# Editing a nanobody against a Riemerella fibronectin type III domain

The surface this nanobody covers centres on a tyrosine-rich loop and the strand that follows it, with charged side chains and further loops around them. It belongs to a fibronectin type III domain-containing protein from Riemerella. All structures and outcomes here are computed, and none has been measured.

Target sequence: DCTLPTLLMAKNAGRGRVELSWNLSGKPSGLYQVQYRRRGSNTQWQTVQSYQPRYIITGLEDQTEYEYRVGNACGQLATAGNNDNPITDSHSAGNAYAYSGIQYFTTDSKDK

Starting nanobody: QVKLQQSGGGLVQPGGSLRLSCAASESVSRVLFMGWYRQAPGNQRELVATISSDGRILYADSVKGRFTISRDNAKNTVYLQMNNLEPGDTAVYYCNLQTLDSSDDVLDYWGQGTQVTVSS

Predicted structure:
Amino acid sequence: DCTLPTLLMAKNAGRGRVELSWNLSGKPSGLYQVQYRRRGSNTQWQTVQSYQPRYIITGLEDQTEYEYRVGNACGQLATAGNNDNPITDSHSAGNAYAYSGIQYFTTDSKDK
Amino acid sequence: QVKLQQSGGGLVQPGGSLRLSCAASESVSRVLFMGWYRQAPGNQRELVATISSDGRILYADSVKGRFTISRDNAKNTVYLQMNNLEPGDTAVYYCNLQTLDSSDDVLDYWGQGTQVTVSS
């Protein structure tokens, strides 16, 4: 039910972009959190949400090392929404994520 | 604002087939993936199938061999062909579209939901 994401891979996608992917296993809820930050910064995690076992992080600095991890949503997913967006996942307190270990990637200088 | 319009669905007998459609209300640039999800009352939402802009397709084990996802690139429309339907496929089906906007922000859009009921 609450399996850790595995087989995390990171691929440079140019222009400050990195495509992450991970293994789809079990009965996937299809909700993940990706957390990343500059390696060694000890700053608050940048957190983004994905509905598939991949995510493209954008706006990254060139030639910079980052650390990241991916969490699989455990427990109840919120279903509240509106006519324009009928699924809105509210993840205030109560939702748990099963996070992978921390992995690393380094962005390319650009189009090289 | 982009909206996803779903169509198809309905009531069908076990063993029957249905085809779901999900179309963007306007042209959408930089589509990253489209996918289908379902949720039955009292159950957690389940990923059914996804198709990425580079053509990678994934299916949940529960639907492999019975469901086929496809897209019409010219219309930004995604389809889900559902064959050999079983009562356990009864759910509201939602489509999802993930894009990059002009500011390079990743955005998700969801369709309104389409009821599929498999019953004698």
């Amino acid at each position: 039910d609450c399996t850790l994401p595995t087989l995390l891979m990171a691929k440079n996608a140019g222009r400050g972009r990195v495509e992450l992917s991970w293994n789809l296993s079990g009965k996937p809820s299809g909700l993940y959190q990706v957390q990343y930050r500059r390696r060694g910064s000890n700053t608050q995690w940048q957190t983004v949400q994905s509905y598939q076992p991949r995510y493209i992080i954008t706006g990254l600095e060139d030639q910079t090392e980052y650390e990241y991890r991916v969490g699989n949503a455990c427990g109840q997913l919120a279903t509240a929404g509106n006519n324009d967006n009928p699924i809105t996942d509210s993840h205030s307190a109560g939702n748990a994520y099963a996070y992978s270990g921390i992995q690393y990637f380094t962005t390319d200088s650009k189009d090289k | 604002q982009v909206k996803l319009q779903q169509s198809g669905g309905g009531l069908v007998q076990p063993g029957g087939s249905l085809r779901l459609s999900c179309a963007a209300s306007e042209s959408v640039s930089r589509v990253l993936f489209m996918g289908w999800y379902r949720q039955a009352p009292g159950n957690q939402r389940e990923l059914v199938a996804t198709i990425s802009s580079d053509g990678r397709i994934l299916y949940a084990d529960s639907v492999k061999g019975r469901f086929t996802i496809s897209r019409d690139n010219a219309k930004n429309t995604v389809y889900l062909q559902m064959n050999n339907l079983e009562p356990g496929d009864t759910a509201v089906y939602y489509c999802n579209l993930q894009t990059l906007d002009s500011s390079d922000d990743v955005l998700d859009y969801w369709g309104q939901g389409t009821q599929v009921t498999v019953s004698s």

Numbering is sequential along each chain and follows no antibody scheme. Each trial edits the parent sequence, meaning the best design so far, and is compared with it.

## Trial 1: threonine in place of Ser52

Threonine in place of Ser52, in the binder's CDR2, is predicted to boost binding greatly. Serine only grazes the target's Arg54, whereas threonine packs against it, plausibly because its extra methyl group meets arginine's hydrocarbon stem. Binder Phe33 also gains contact with target Glu19 and Tyr55, while the framework loses touch with target Leu77. Thr52 joins the parent sequence.

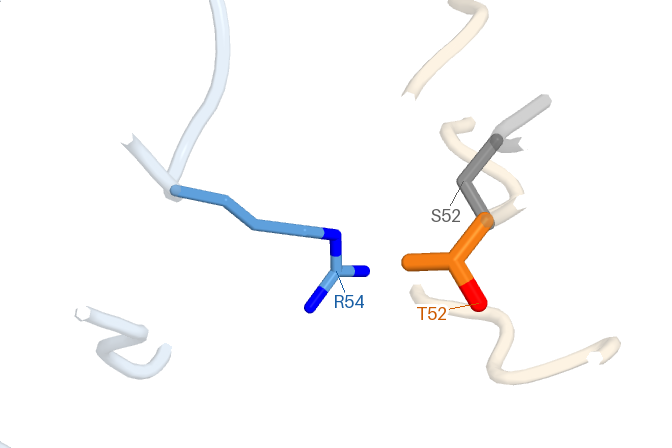
Threonine in place of Ser52 beside Arg54, with the old side chain gray, the new one orange and the target blue. Dashes in these pictures mark polar contacts in a single prediction; only those that persist from model to model count as bonds in the text.

## Trial 2: glycine in place of Leu32, glutamate in place of Leu58

Together, these edits are predicted to diminish binding sharply, leaving no reliable pose. In the parent sequence, CDR1's Leu32 rests on target Ile56, and CDR2's Leu58 on target Leu24 and Pro53. Glycine removes one oily side chain and glutamate brings charge to an oily patch, so either could be responsible.

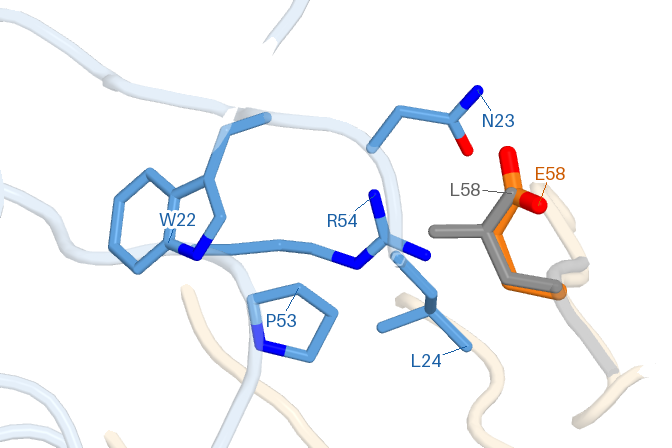
Glutamate in place of Leu58, overlaid on the earlier pose near target Leu24, Pro53 and Arg54.

## Trial 3: leucine in place of Phe33, arginine in place of Leu58

A steep drop in predicted binding follows this pair, and the model cannot place the binder with confidence. CDR1's Phe33 normally lies against target Glu19, Arg54 and Tyr55, a spread that leucine may be too small to cover. Arginine, like glutamate, would put a charge beside target Leu24 and Pro53. The two effects cannot be separated.

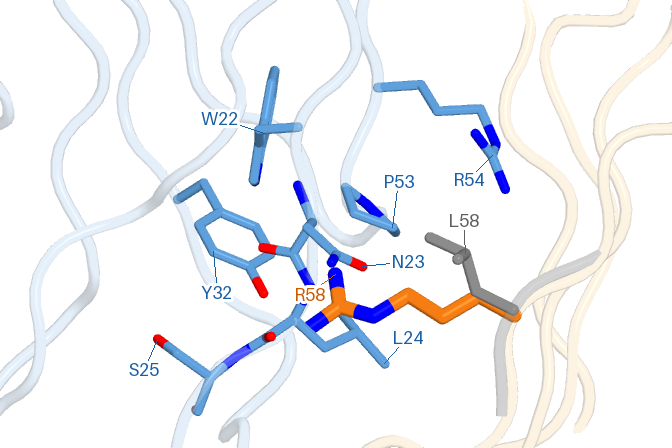
Leucine's replacement by arginine at position 58, overlaid on the earlier pose near target Leu24, Pro53 and Arg54.

## Trial 4: alanine in place of Leu97

This CDR3 edit is predicted to boost binding. Leucine has no consistent target contact, and alanine merely brushes target Gln52, but neighbouring binder Gln98 gains a hydrogen bond to target Ser50. The benefit may be indirect, with a smaller side chain letting the loop settle differently. Ala97 is carried forward.

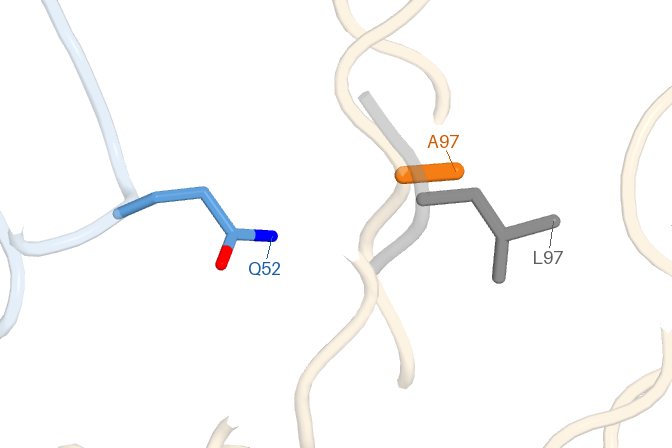
Alanine in place of Leu97, with target Gln52.

## Trial 5: aspartate in place of Tyr59

Predicted binding holds steady with aspartate in place of CDR2's Tyr59. Both residues only skim target Leu24, which probably explains why such different chemistry matters so little. The parent sequence keeps its tyrosine.

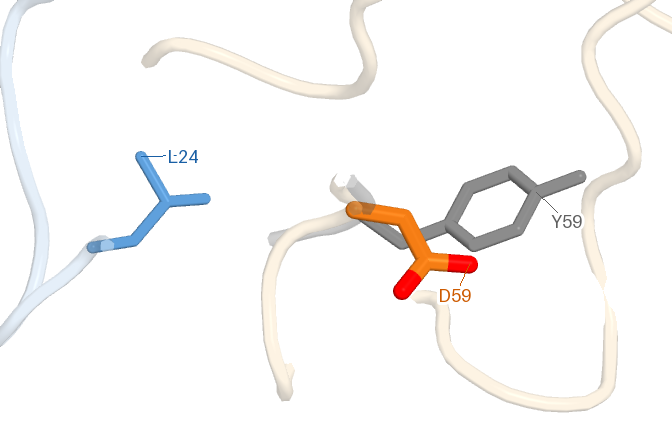
Aspartate in place of Tyr59, with target Leu24.

## Trial 6: serine in place of Thr99

This CDR3 edit leaves predicted binding essentially unchanged. Neither residue makes lasting contact with the target, so the lost methyl group appears to have little role at the interface. Thr99 stays.

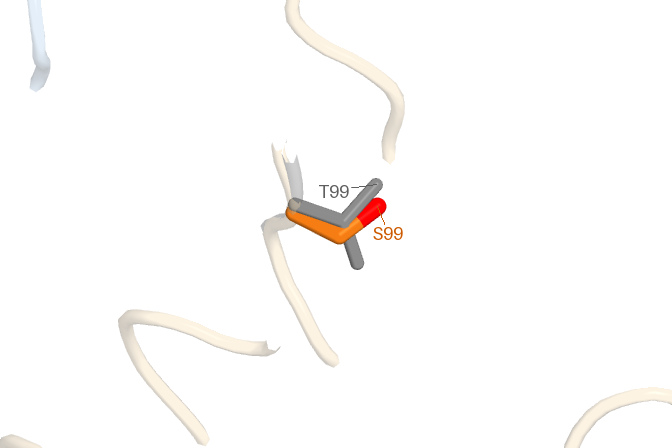
Serine in place of Thr99, with no target residue close enough to draw.

## Trial 7: aspartate in place of Gly35

Aspartate at this CDR1 position is predicted to diminish binding severely, and no dependable pose emerges. The parent sequence's glycine lightly touches target Gln52. That slight contact may conceal a tight space, with little room for a side chain or for water around a charge.

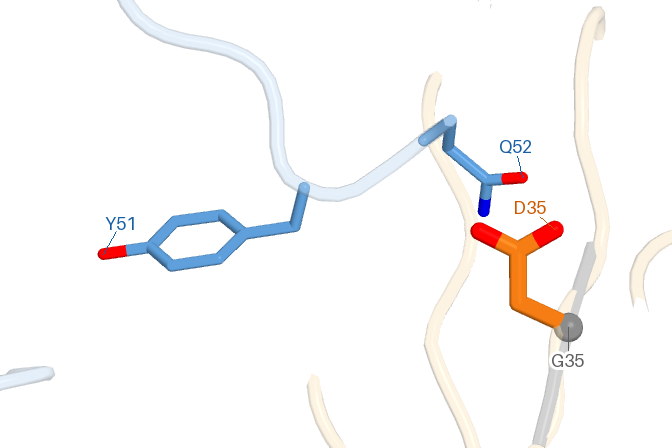
Aspartate in place of Gly35, overlaid on the earlier pose near target Tyr51 and Gln52.

## Trial 8: serine in place of Thr52, tyrosine in place of Asp104

Predicted binding falls a long way with these two edits, and the pose becomes uncertain. Serine undoes the first trial's edit beside target Arg54. CDR3's Asp104 forms a salt bridge with target Arg17, packs against target Thr58 and shares a backbone hydrogen bond with it. Neutral tyrosine cannot keep the salt bridge, but its share of the loss is unknown because the reversal is probably costly too.

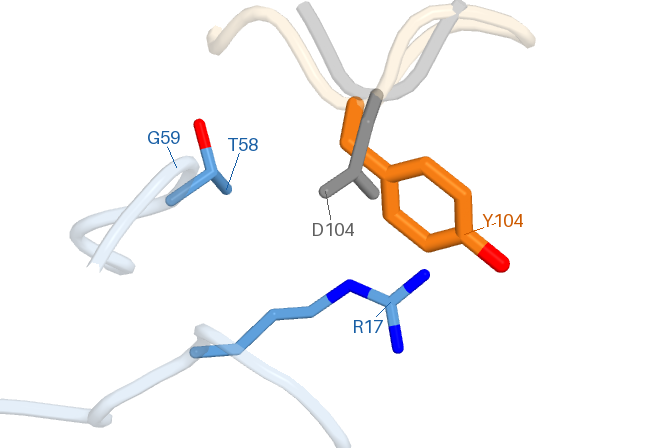
Tyrosine in place of Asp104, overlaid on the earlier pose near target Arg17, Thr58 and Gly59.

## Trial 9: proline in place of Gly35

Proline here is predicted to diminish binding drastically, with no trustworthy pose. It adds a rigid ring where glycine sits by target Gln52, and removes a backbone hydrogen-bond donor. Taken with aspartate, this suggests that the position needs glycine's small size or backbone freedom, whether for the interface or for the nanobody's own fold.

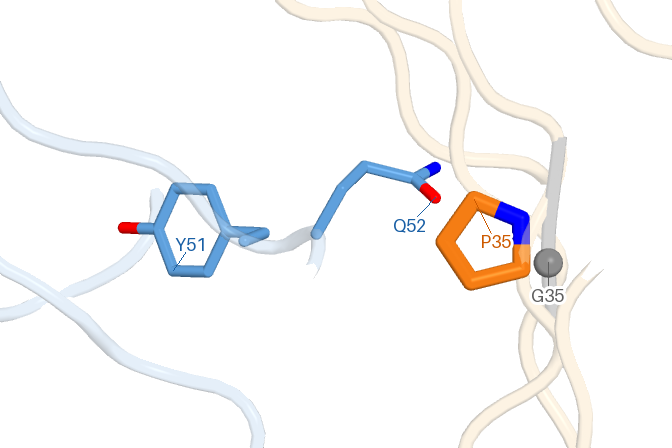
Proline in place of Gly35, overlaid on the earlier pose near target Tyr51 and Gln52.

## Trial 10: asparagine in place of Leu100

A large loss of predicted binding accompanies this CDR3 edit, and the binder finds no convincing position. Leu100 lies against target Ile56 in the parent sequence. Asparagine is roughly similar in shape but polar, so it probably makes a poor partner for that hydrocarbon side chain.

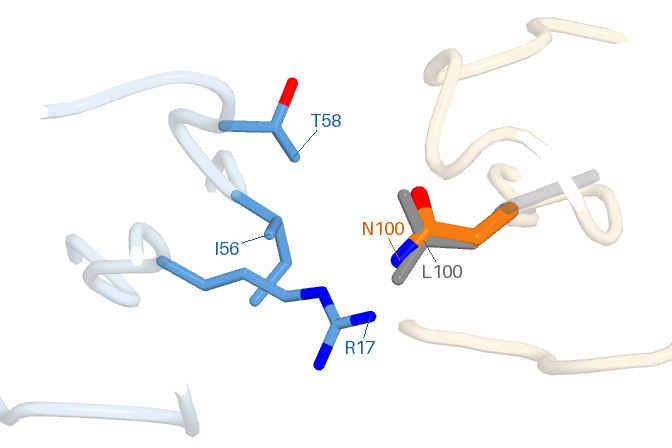
Asparagine in place of Leu100, overlaid on the earlier pose near target Arg17, Ile56 and Thr58.

## Trial 11: leucine in place of Phe33, threonine in place of Gln98

The combination is predicted to diminish binding heavily and yields no reliable pose. Binder Phe33 by now touches target Glu19, Gln52, Arg54, Tyr55 and Ile56, while binder Gln98 hydrogen-bonds to Ser50 and leans on Tyr55. Both replacements are shorter and may not reach those partners, though neither is tested alone.

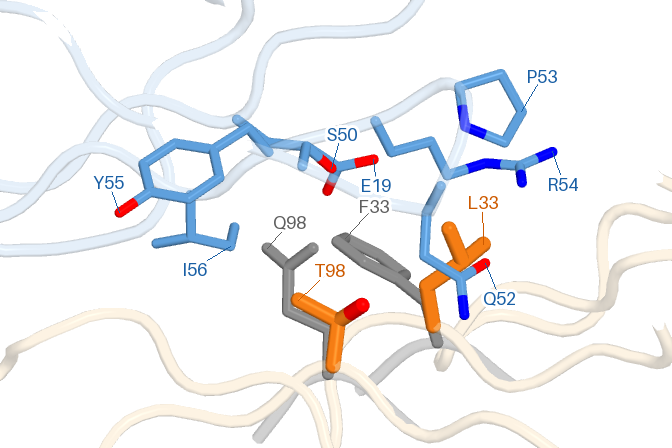
Leucine in place of Phe33 and threonine in place of Gln98, overlaid on the earlier pose near target Glu19, Ser50 and Tyr55.

## Trial 12: tyrosine in place of Leu100

With tyrosine here, predicted binding drops sharply and the binder's placement is unresolved. Like asparagine, tyrosine brings a polar group to where leucine meets target Ile56, and its flat ring has a different shape. The site seems to prefer a branched, nonpolar side chain.

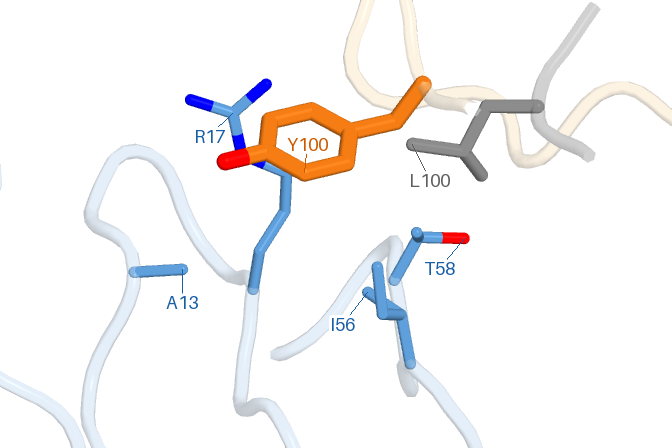
Tyrosine in place of Leu100, with target Ala13, Arg17, Ile56 and Thr58.

## Trial 13: leucine in place of Ala97, aspartate in place of Gln98

These CDR3 edits are predicted to diminish binding. Leucine gives up alanine's light touch on target Gln52. Aspartate only grazes target Ser50 and Gln52, losing glutamine's hydrogen bond to Ser50 and its packing on Tyr55, although binder Asn96 gains a backbone hydrogen bond with Gln52. Restoring leucine reverses an earlier gain, so aspartate cannot be singled out.

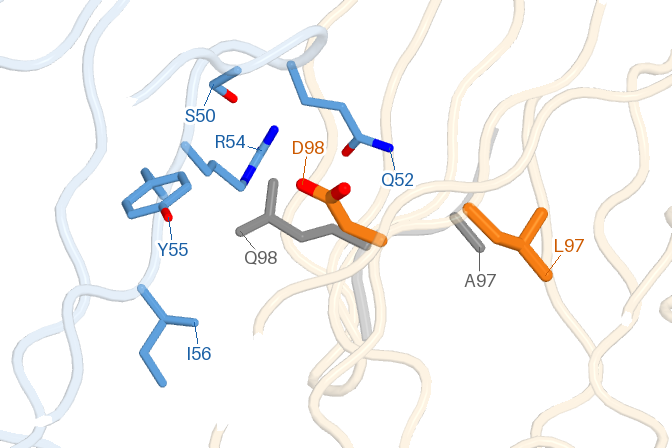
Leucine in place of Ala97 and aspartate in place of Gln98, with target Ser50, Gln52 and Tyr55.

## Trial 14: asparagine in place of Arg30, leucine in place of Phe33

This CDR1 pair is predicted to diminish binding greatly, leaving the pose undetermined. Binder Arg30 sits near target Arg17, so asparagine might relieve some repulsion, but any relief is not enough. Every variant carrying Leu33 has fared similarly, which points to the loss of phenylalanine's broad packing without isolating it.

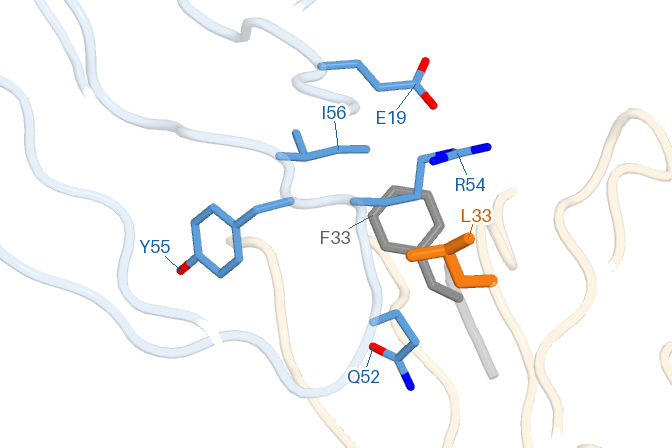
Leucine in place of Phe33, with target Glu19, Gln52, Arg54, Tyr55 and Ile56.

## Trial 15: glutamine in place of Asp108, valine in place of Tyr109

Together, these CDR3 edits are predicted to boost binding. Glutamine keeps aspartate's packing against target Tyr51 and adds hydrogen bonds to the backbone of target Gln49 and Tyr51. It is longer than aspartate and can donate hydrogen bonds, which may explain the new links. Neither residue at binder position 109 holds a steady target contact, but valine could still contribute indirectly.

Elsewhere, binder Phe33 trades its packing on target Gln52 for a backbone hydrogen bond, and binder Asn96 gains one there too. Leu100 now lies against target Arg17, while Gln98 loses its bond to target Ser50. Both edits enter the parent sequence.

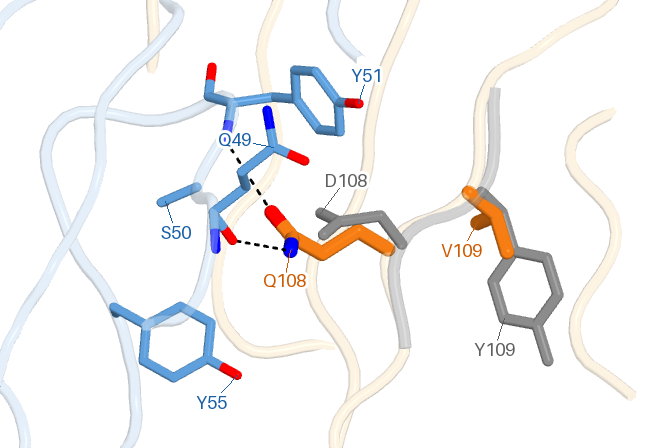
Glutamine in place of Asp108 and valine in place of Tyr109, with target Gln49, Ser50, Tyr51 and Tyr55.

## Trial 16: tryptophan in place of Leu100

Tryptophan is predicted to diminish binding, and Leu100 stays. Both residues pack against target Arg17. The variant even gains hydrogen bonds from binder Thr50 to target Arg54 and from binder Gln98 to target Ser50, and binder Arg30 no longer sits close to Arg17. These contacts do not explain the decline.

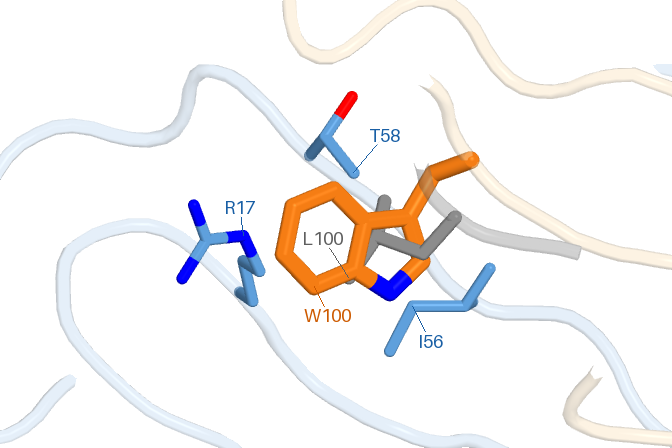
Tryptophan in place of Leu100, with target Arg17, Ile56 and Thr58.

## The resulting design

The best design comes from trial 15 and carries Thr52, Ala97, Gln108 and Val109. Its interface is modelled with confidence, and its predicted binding is far stronger than that of the starting nanobody.

Final sequence: QVKLQQSGGGLVQPGGSLRLSCAASESVSRVLFMGWYRQAPGNQRELVATITSDGRILYADSVKGRFTISRDNAKNTVYLQMNNLEPGDTAVYYCNAQTLDSSDDVLQVWGQGTQVTVSS

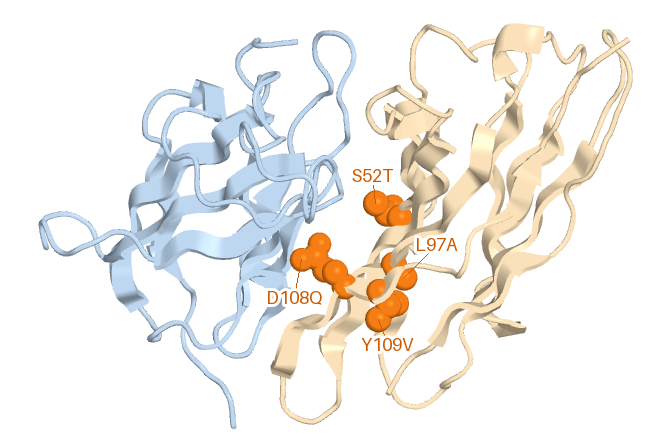
The final complex, with the target pale blue, the binder pale orange and side chains that differ from the start as orange spheres.

## What this target wants from a binder

The predictions favor close packing along the target's Tyr51 to Ile56 stretch. On the binder, that means threonine at 52 against Arg54 and, with less direct evidence, an aromatic ring at 33 and leucines at 32 and 58. Framework Tyr37 and Trp110 meet target Tyr51, and Leu47 covers the loop around target Pro28.

Polar contacts complete the modelled interface. Binder glutamines at 98 and 108 reach the target's backbone, while binder Asp104, Arg45 and Arg56 pair with target Arg17, Asp89 and Glu19 respectively.

The predictions also favor small residues at binder positions 35 (glycine) and 97 (alanine), and leucine at 100. They argue against aspartate or proline at 35, against asparagine or large aromatics at 100 and, more tentatively, against charge at 58 or leucine at 33. Positions 59 and 99 each tolerate the one replacement tried.